The target was a dinitrogenase iron-molybdenum cofactor biosynthesis domain-containing protein from Methanolobus.

Target sequence: MKICVTAKGSDLDASVDPHFGRCKNFLVVDSETMDFQSVGNDQGSASGGAGVQAAQQVIGNGINVLITGSVGPNAFSLLESENIEMKIVSGGSVKEAIEAYNSGSLESIDAPNSPGKSKR

Starting binder sequence: NRRLEKKRQLLEILQEMQESMQEKMKEMEKAARNGPPSKESLEKFLKYLKIYHRLYLKMQKKLFA

This is the structural model for those sequences.
């Protein structure tokens, strides 16, 4: 099973990043082996739509679970459409977040929990 | 109200996806002016296209449901 954790660094000891669309890295971790890869968040020149871009990126990495702090409504719609489980983490390391998921202690994101971006 | 707001959201998602695709295409075009793209870069772009197409169809289908 592939678990994605939004992170401020590139290994399992990095701090989680609570911001899905604008996090620095996606850590894609095999929950059985703990093998991982760090995927830099594709930060194009787009002024908006970071959540949609991030959702497309992590979906393209074939994840089953997303662990992050908050997800906006547009990203939520895309992730939900791909049946991706979404869990809330409040802090700590990527490794700690995965351990908390495996123990069943993380709450689910069952609805968007970040404001949508303002339309200009 | 909710039905109209959902349709507005789906249109916004489609627009944001199209903008992201346009940026990816411009990045590939710019890189190609400096020589042929790497195999890895091309494979990453093609993978992105497949995901984009699948998600676009899903959102479009929901828009007209």
């Amino acid at each position: 099973m592939k678990i994605c954790v939004t992170a401020k660094g590139s290994d399992l000891d990095a701090s989680v990043d609570p911001h899905f669309g604008r996090c620095k890295n996606f850590l894609v971790v095999d929950s059985e082996t703990m093998d991982f890869q760090s995927v830099g968040n594709d930060q194009g020149s787009a002024s908006g739509g970071a959540g949609v871009q991030a959702a497309q990126q992590v979906i393209g990495n074939g994840i089953n679970v997303l662990i992050t702090g908050s997800v906006g409504p547009n990203a939520f719609s895309l992730l939900e459409s791909e049946n991706i489980e979404m869990k809330i983490v409040s802090g700590g390391s990527v490794k700690e977040a995965i351990e908390a998921y495996n123990s069943g202690s993380l709450e689910s994101i069952d609805a968007p929990n970040s404001p949508g971006k303002s339309k200009r | 109200n909710r039905r109209l707001e959902k349709k507005r959201q789906l249109l916004e998602i489609l627009q944001e996806m199209q903008e992201s695709m346009q940026e990816k295409m411009k990045e590939m075009e710019k890189a190609a002016r400096n020589g042929p793209p790497s195999k890895e870069s091309l494979e990453k772009f093609l993978k992105y296209l497949k995901i984009y197409h699948r998600l676009y169809l899903k959102m479009q289908k929901k828009l007209f449901a």

All structures and effects on binding described here were computed predictions, not measurements.

## Round 1

S20L, E23L and K62S together were computed to be neutral, so the starting binder remained the best design so far. On the binder's first helix, Leu20 packed against target Val52 and Gln53, where serine had only grazed the surface. Positions 23 and 62 made little contact before or after. The added packing brought no net gain.

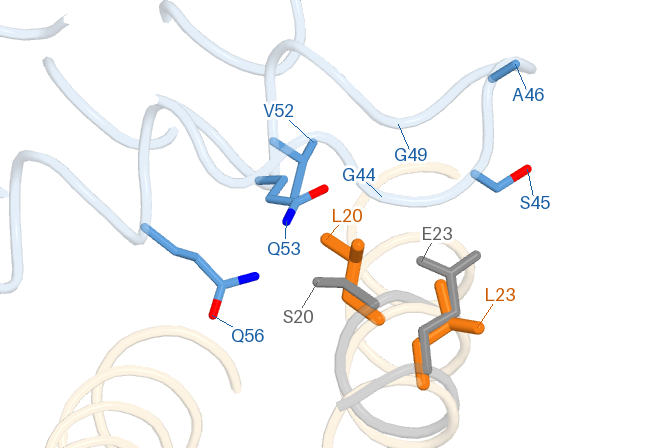
S20L and E23L near target Ser45, Val52 and Gln53, with old side chains gray, new ones orange and target residues blue. These views use one predicted model apiece and draw its polar contacts as dashes; the description keeps to bonds found in a majority of the models.

## Round 2

E16D with M17L was also computed to be neutral and was not kept. The shorter Asp16 retained the salt bridge to target Lys117 but no longer reached Gly49 or hydrogen-bonded to Asn74. Leu17 took over methionine's packing against target Val52 and Gln56.

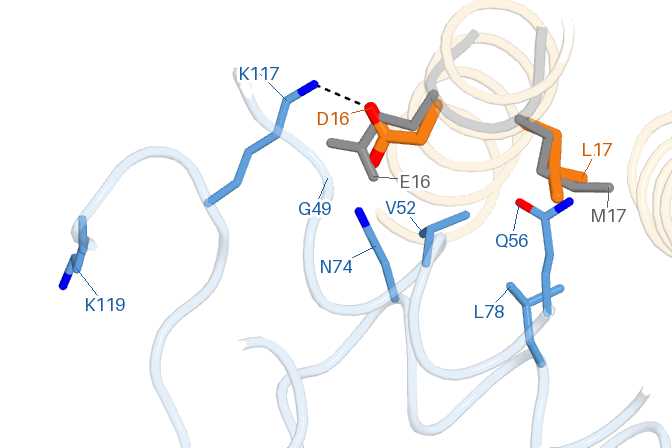
E16D and M17L with target Val52, Gln56, Asn74 and Lys117.

## Round 3

Q9N and E27L were computed to be unfavorable. Binder Gln9 had hydrogen-bonded to target Asn74, Ser77 and the Pro73 backbone, whereas asparagine, apparently too short, only brushed Asn74. Position 27 lost a marginal contact, and binder Glu16 lost its bridge to target Lys117.

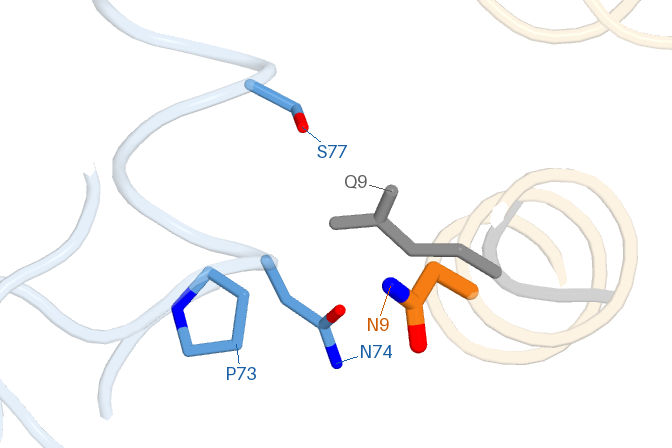
Q9N beside target Pro73, Asn74 and Ser77.

## Round 4

On the binder's second helix, the combination of K47L and R54E was computed to be unfavorable. Leucine could not replace the hydrogen bond from Lys47 to the target's Gly60 backbone. The charge reversal at position 54 removed a salt bridge to target Glu82. Either loss could have contributed.

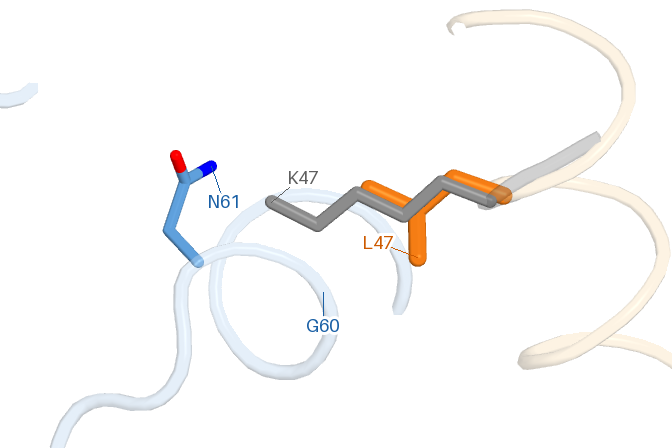
K47L beside target Gly60 and Asn61.

## Round 5

Pairing K24L with K58T was computed to be unfavorable. Binder Lys24 had formed a salt bridge with target Asp42, while Lys58 had engaged Glu82 and the Ser81 backbone. Neither uncharged replacement made a firm contact, suggesting a cost to leaving these acidic sites with fewer partners.

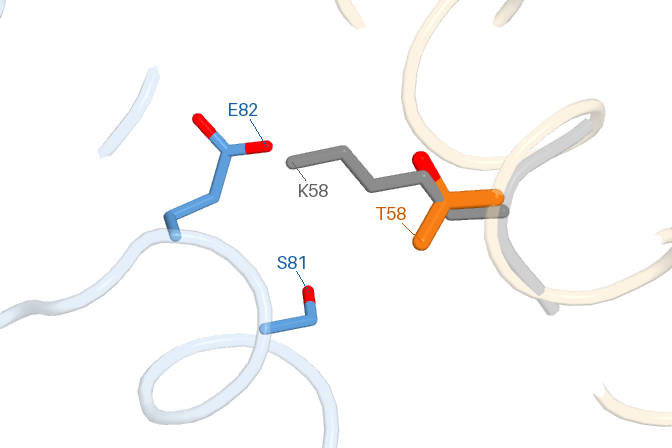
K58T near target Ser81 and Glu82.

## Round 6

K6W and K47Y were computed to be strongly unfavorable. Trp6 found no stable partner where lysine had grazed target Ser77. Tyr47 still packed against target Gly60 but lacked the backbone hydrogen bond, and binder Glu16 lost its salt bridge. These modest changes did not readily explain so large a decline.

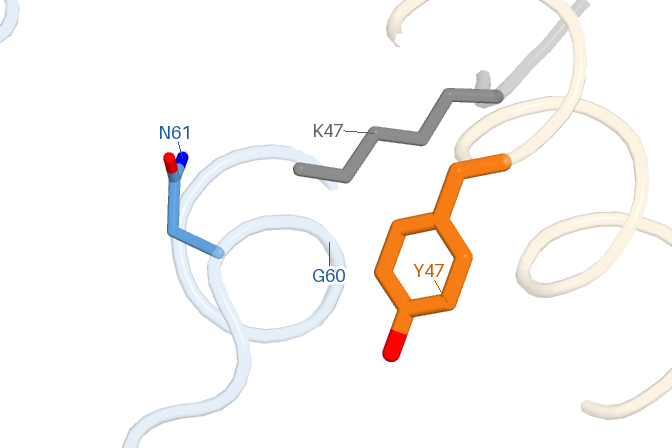
K47Y beside target Gly60 and Asn61.

## Round 7

Q9M, E27I and I51V were computed to be neutral overall and were not retained. Met9 gave up glutamine's hydrogen bonds, Ile27 made no steady contact, and Val51 kept target Ile59 but lost Gly60. The binder's bridge to target Lys117 and hydrogen bond to Gly60 also disappeared. These polar contacts thus seemed dispensable here, which made the causes of the earlier declines less certain.

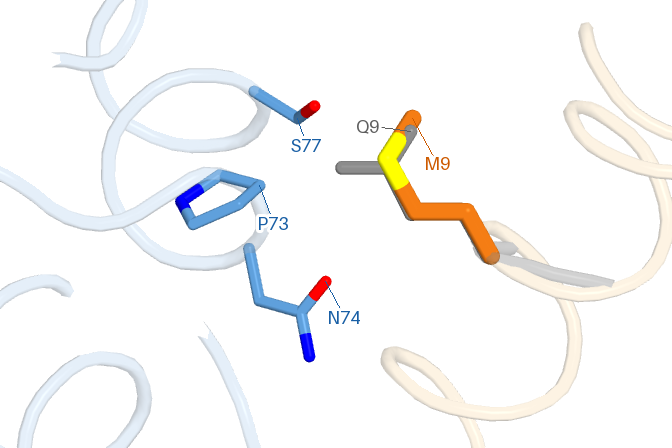
Q9M beside target Pro73, Asn74 and Ser77.

## Round 8

M17L with K47R was computed to be favorable, and this variant became the best design so far. Leu17 added target Leu78 to the existing contacts with Val52 and Gln56, plausibly a better hydrophobic fit. Arg47 packed against target Gly60 without lysine's hydrogen bond, and binder Ser20 gained a hydrogen bond to target Gln56. Neither swap could be credited alone, and M17L had brought no gain alongside E16D.

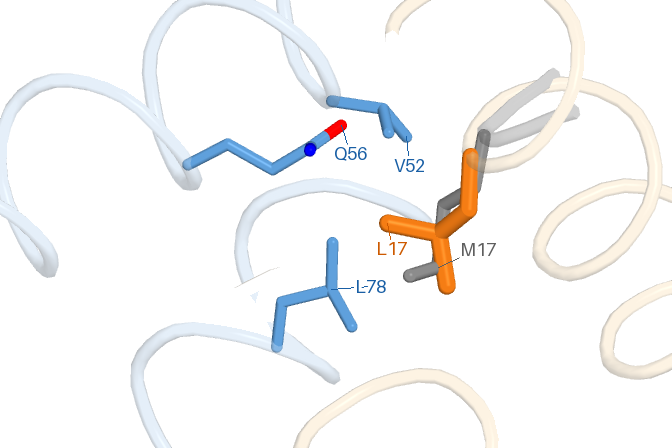
M17L among target Val52, Gln56 and Leu78.

## Round 9

Against this new design, E16F and R54L were computed to be unfavorable. Phe16 packed against target Gly48, Gly49 and Val52 but forfeited glutamate's polar links to Asn74 and Lys117. Leu54 could not form the salt bridge to target Glu82, and binder Leu17 lost contact with Leu78. The extra nonpolar surface apparently did not compensate.

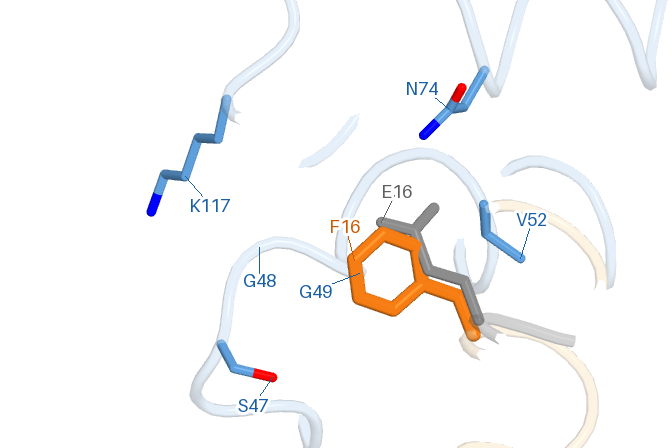
E16F with target Gly48, Gly49, Val52, Asn74 and Lys117.

## Round 10

The swaps K58Q and K62R were computed to be unfavorable. Gln58 hydrogen-bonded to target Ser81 and Glu82 but lacked lysine's salt bridge, while position 62 stayed peripheral. A neutral donor may have been a poor substitute for a positive charge, although binder Arg47 also lost its packing against target Gly60.

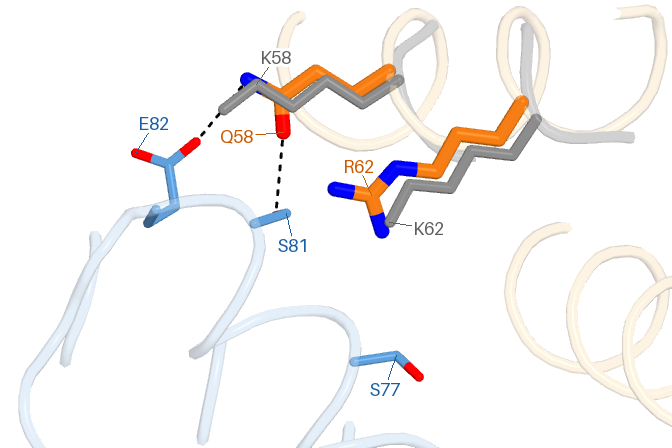
K58Q and K62R near target Ser77, Ser81 and Glu82.

## Round 11

E12K together with L55F was computed to be highly unfavorable. In this design, binder Glu12 had bonded to target Asn74 and Lys117, and lysine kept neither bond. Phe55 traded leucine's contacts with target Ile59 and Glu82 for Ser81. It still touched Leu78, but binder Ile13 and Met59 no longer did, suggesting that the ring disturbed the hydrophobic center.

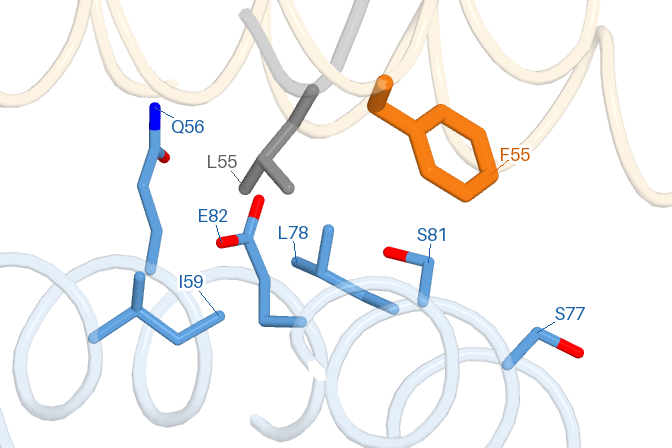
L55F among target Ile59, Leu78, Ser81 and Glu82.

## Round 12

I13H, E23Q and Y48K were computed to be strongly unfavorable. The binder could not be placed reliably, so its new contacts were unknown. Previously, Ile13 had packed against target Asn74 and Leu78, Glu23 had hydrogen-bonded to Ser45 and Gln53, and Tyr48 had lacked a steady partner. A polar ring beside target Leu78 was one possible cause.

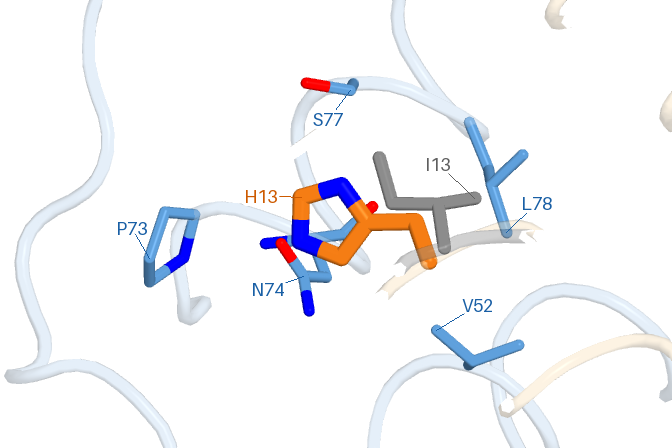
I13H overlaid on the earlier design's pose, near target Asn74 and Leu78.

## Round 13

The combination of I13V, E16A and L55E was computed to be very unfavorable. Val13 preserved isoleucine's contacts, while Ala16 kept only target Val52. Glu55 gained a hydrogen bond to target Ser81 but lost Ile59 and placed a negative charge against Leu78 and close to Glu82. Repulsion and poorer hydrophobic packing probably contributed.

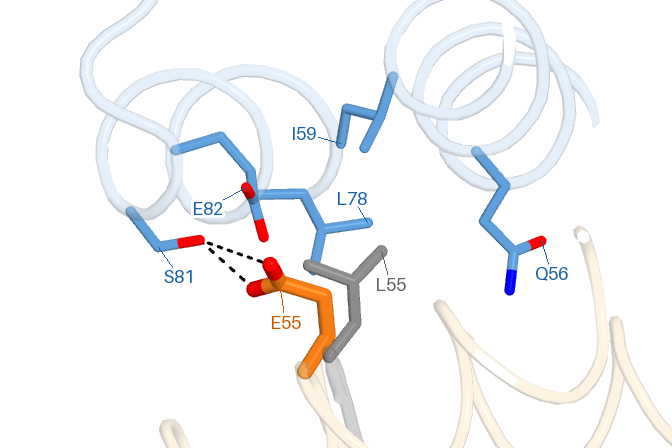
L55E among target Ile59, Leu78, Ser81 and Glu82.

## Round 14

I13S, E23D and K58R were likewise computed to be strongly unfavorable. Ser13 hydrogen-bonded to target Asn74 and Ser77 but left Leu78. The shorter Asp23 bonded to target Ser47 instead of Ser45 and Gln53. Because Arg58 kept the bridge to target Glu82, though not the Ser81 backbone bond, the other swaps seemed likelier causes.

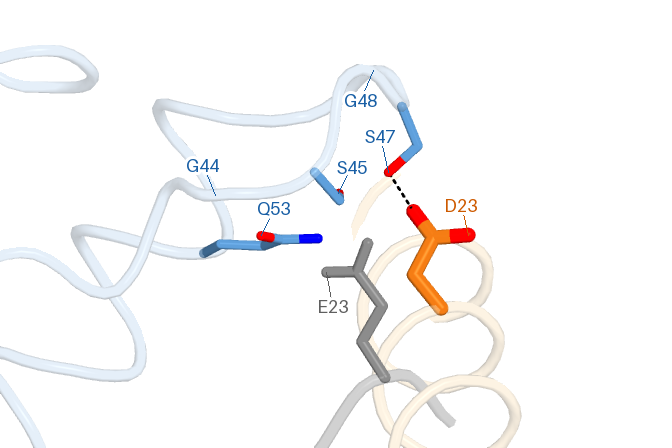
E23D near target Ser45, Ser47 and Gln53.

## Round 15

Combining S20R with L55F was computed to be highly unfavorable. Arg20 exchanged serine's hydrogen bond to target Gln56 for bonds to Ser47 and the Gly48 backbone, and packed against Gln53. Phe55 kept leucine's partners and added target Gln56, but binder Leu17 lost Leu78. As in round 11, the ring may have crowded its neighbors, although the contacts alone did not explain the size of the decline.

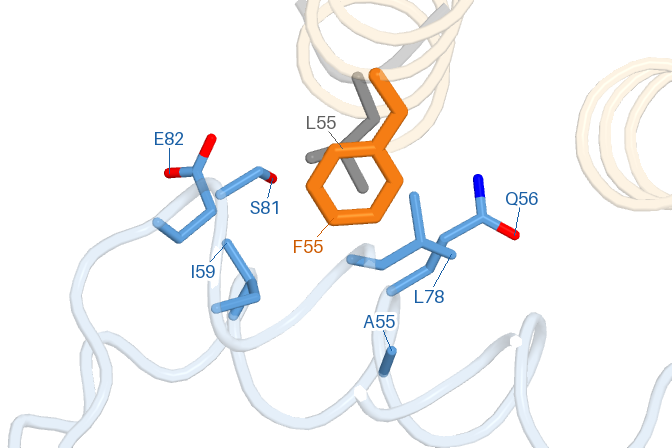
L55F among target Gln56, Ile59, Leu78 and Glu82.

## Round 16

E12S, S20V and I51V were computed to be favorable, and all were carried forward. Ser12 kept the hydrogen bond to target Asn74 without the Lys117 bridge. Val20 packed against target Gln53 instead of bonding to Gln56, and Val51 exchanged Gly60 for Gln56 while keeping Ile59. Binder Tyr48 gained packing against target Asp42 and Gln53, and Lys44 bridged to Asp42. Compact side chains may have let the helices settle more closely, but no swap was isolated.

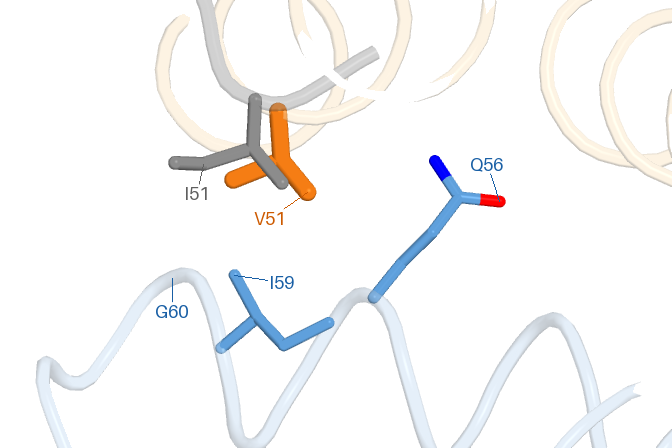
I51V beside target Gln56, Ile59 and Gly60.

## Round 17

E23R, K24M and K58R were computed to be strongly unfavorable, and no reliable binding pose emerged. Binder Glu23 had packed against the target's Gly44–Ser45 loop and hydrogen-bonded to Ser45, Lys24 had lain against Gln53, and Lys58 had engaged Ser81 and Glu82. Losing the loop contacts may have mattered, but the cause could not be assigned.

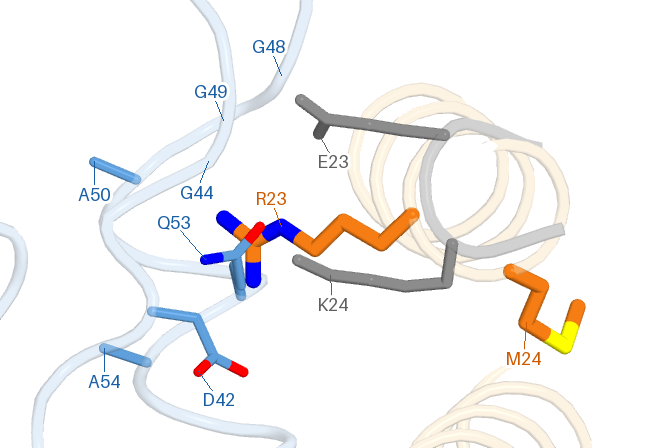
E23R and K24M overlaid on the earlier design's pose, near target Asp42, Gly44 and Gln53.

## Final design and target preferences

The best design overall came from round 16. It carried E12S, M17L, S20V, K47R and I51V, and had a confidently predicted interface that was computed to be more favorable than the original.

Final binder sequence: NRRLEKKRQLLSILQELQEVMQEKMKEMEKAARNGPPSKESLEKFLRYLKVYHRLYLKMQKKLFA

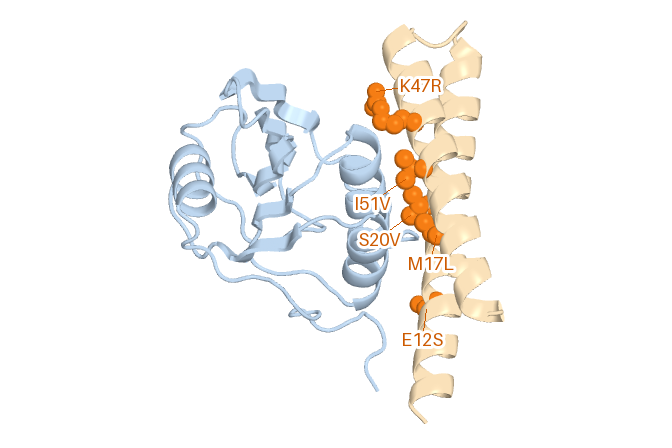
The final complex, with the target pale blue, the binder pale orange and side chains that differ from the start as orange spheres.

Because swaps were always combined, preferences at single positions were inferences. The predictions favored an aliphatic center, with binder Ile13, Leu17, Leu55 and Met59 around target Leu78, and compact Val20 and Val51 against the helix bearing Gln53, Gln56 and Ile59. Binder Tyr48 lay along the same helix, and Arg47 rested against target Gly60.

Around this center, the predictions favored positive charges facing target acids, with binder Arg54 and Lys58 at Glu82 and Lys44 at Asp42. They also favored Glu23 at the target's Ser45 loop. Binder Gln9, Ser12 and Glu16 supplied hydrogen bonds around target Asn74, although not all seemed essential, and a salt bridge to Lys117 was unnecessary.

The changes to avoid, each seen only in variants predicted to bind less well, were polar residues at binder position 13, phenylalanine or glutamate at 55, loss of the positive charge at 54 or 58, and leucine or tyrosine at 47.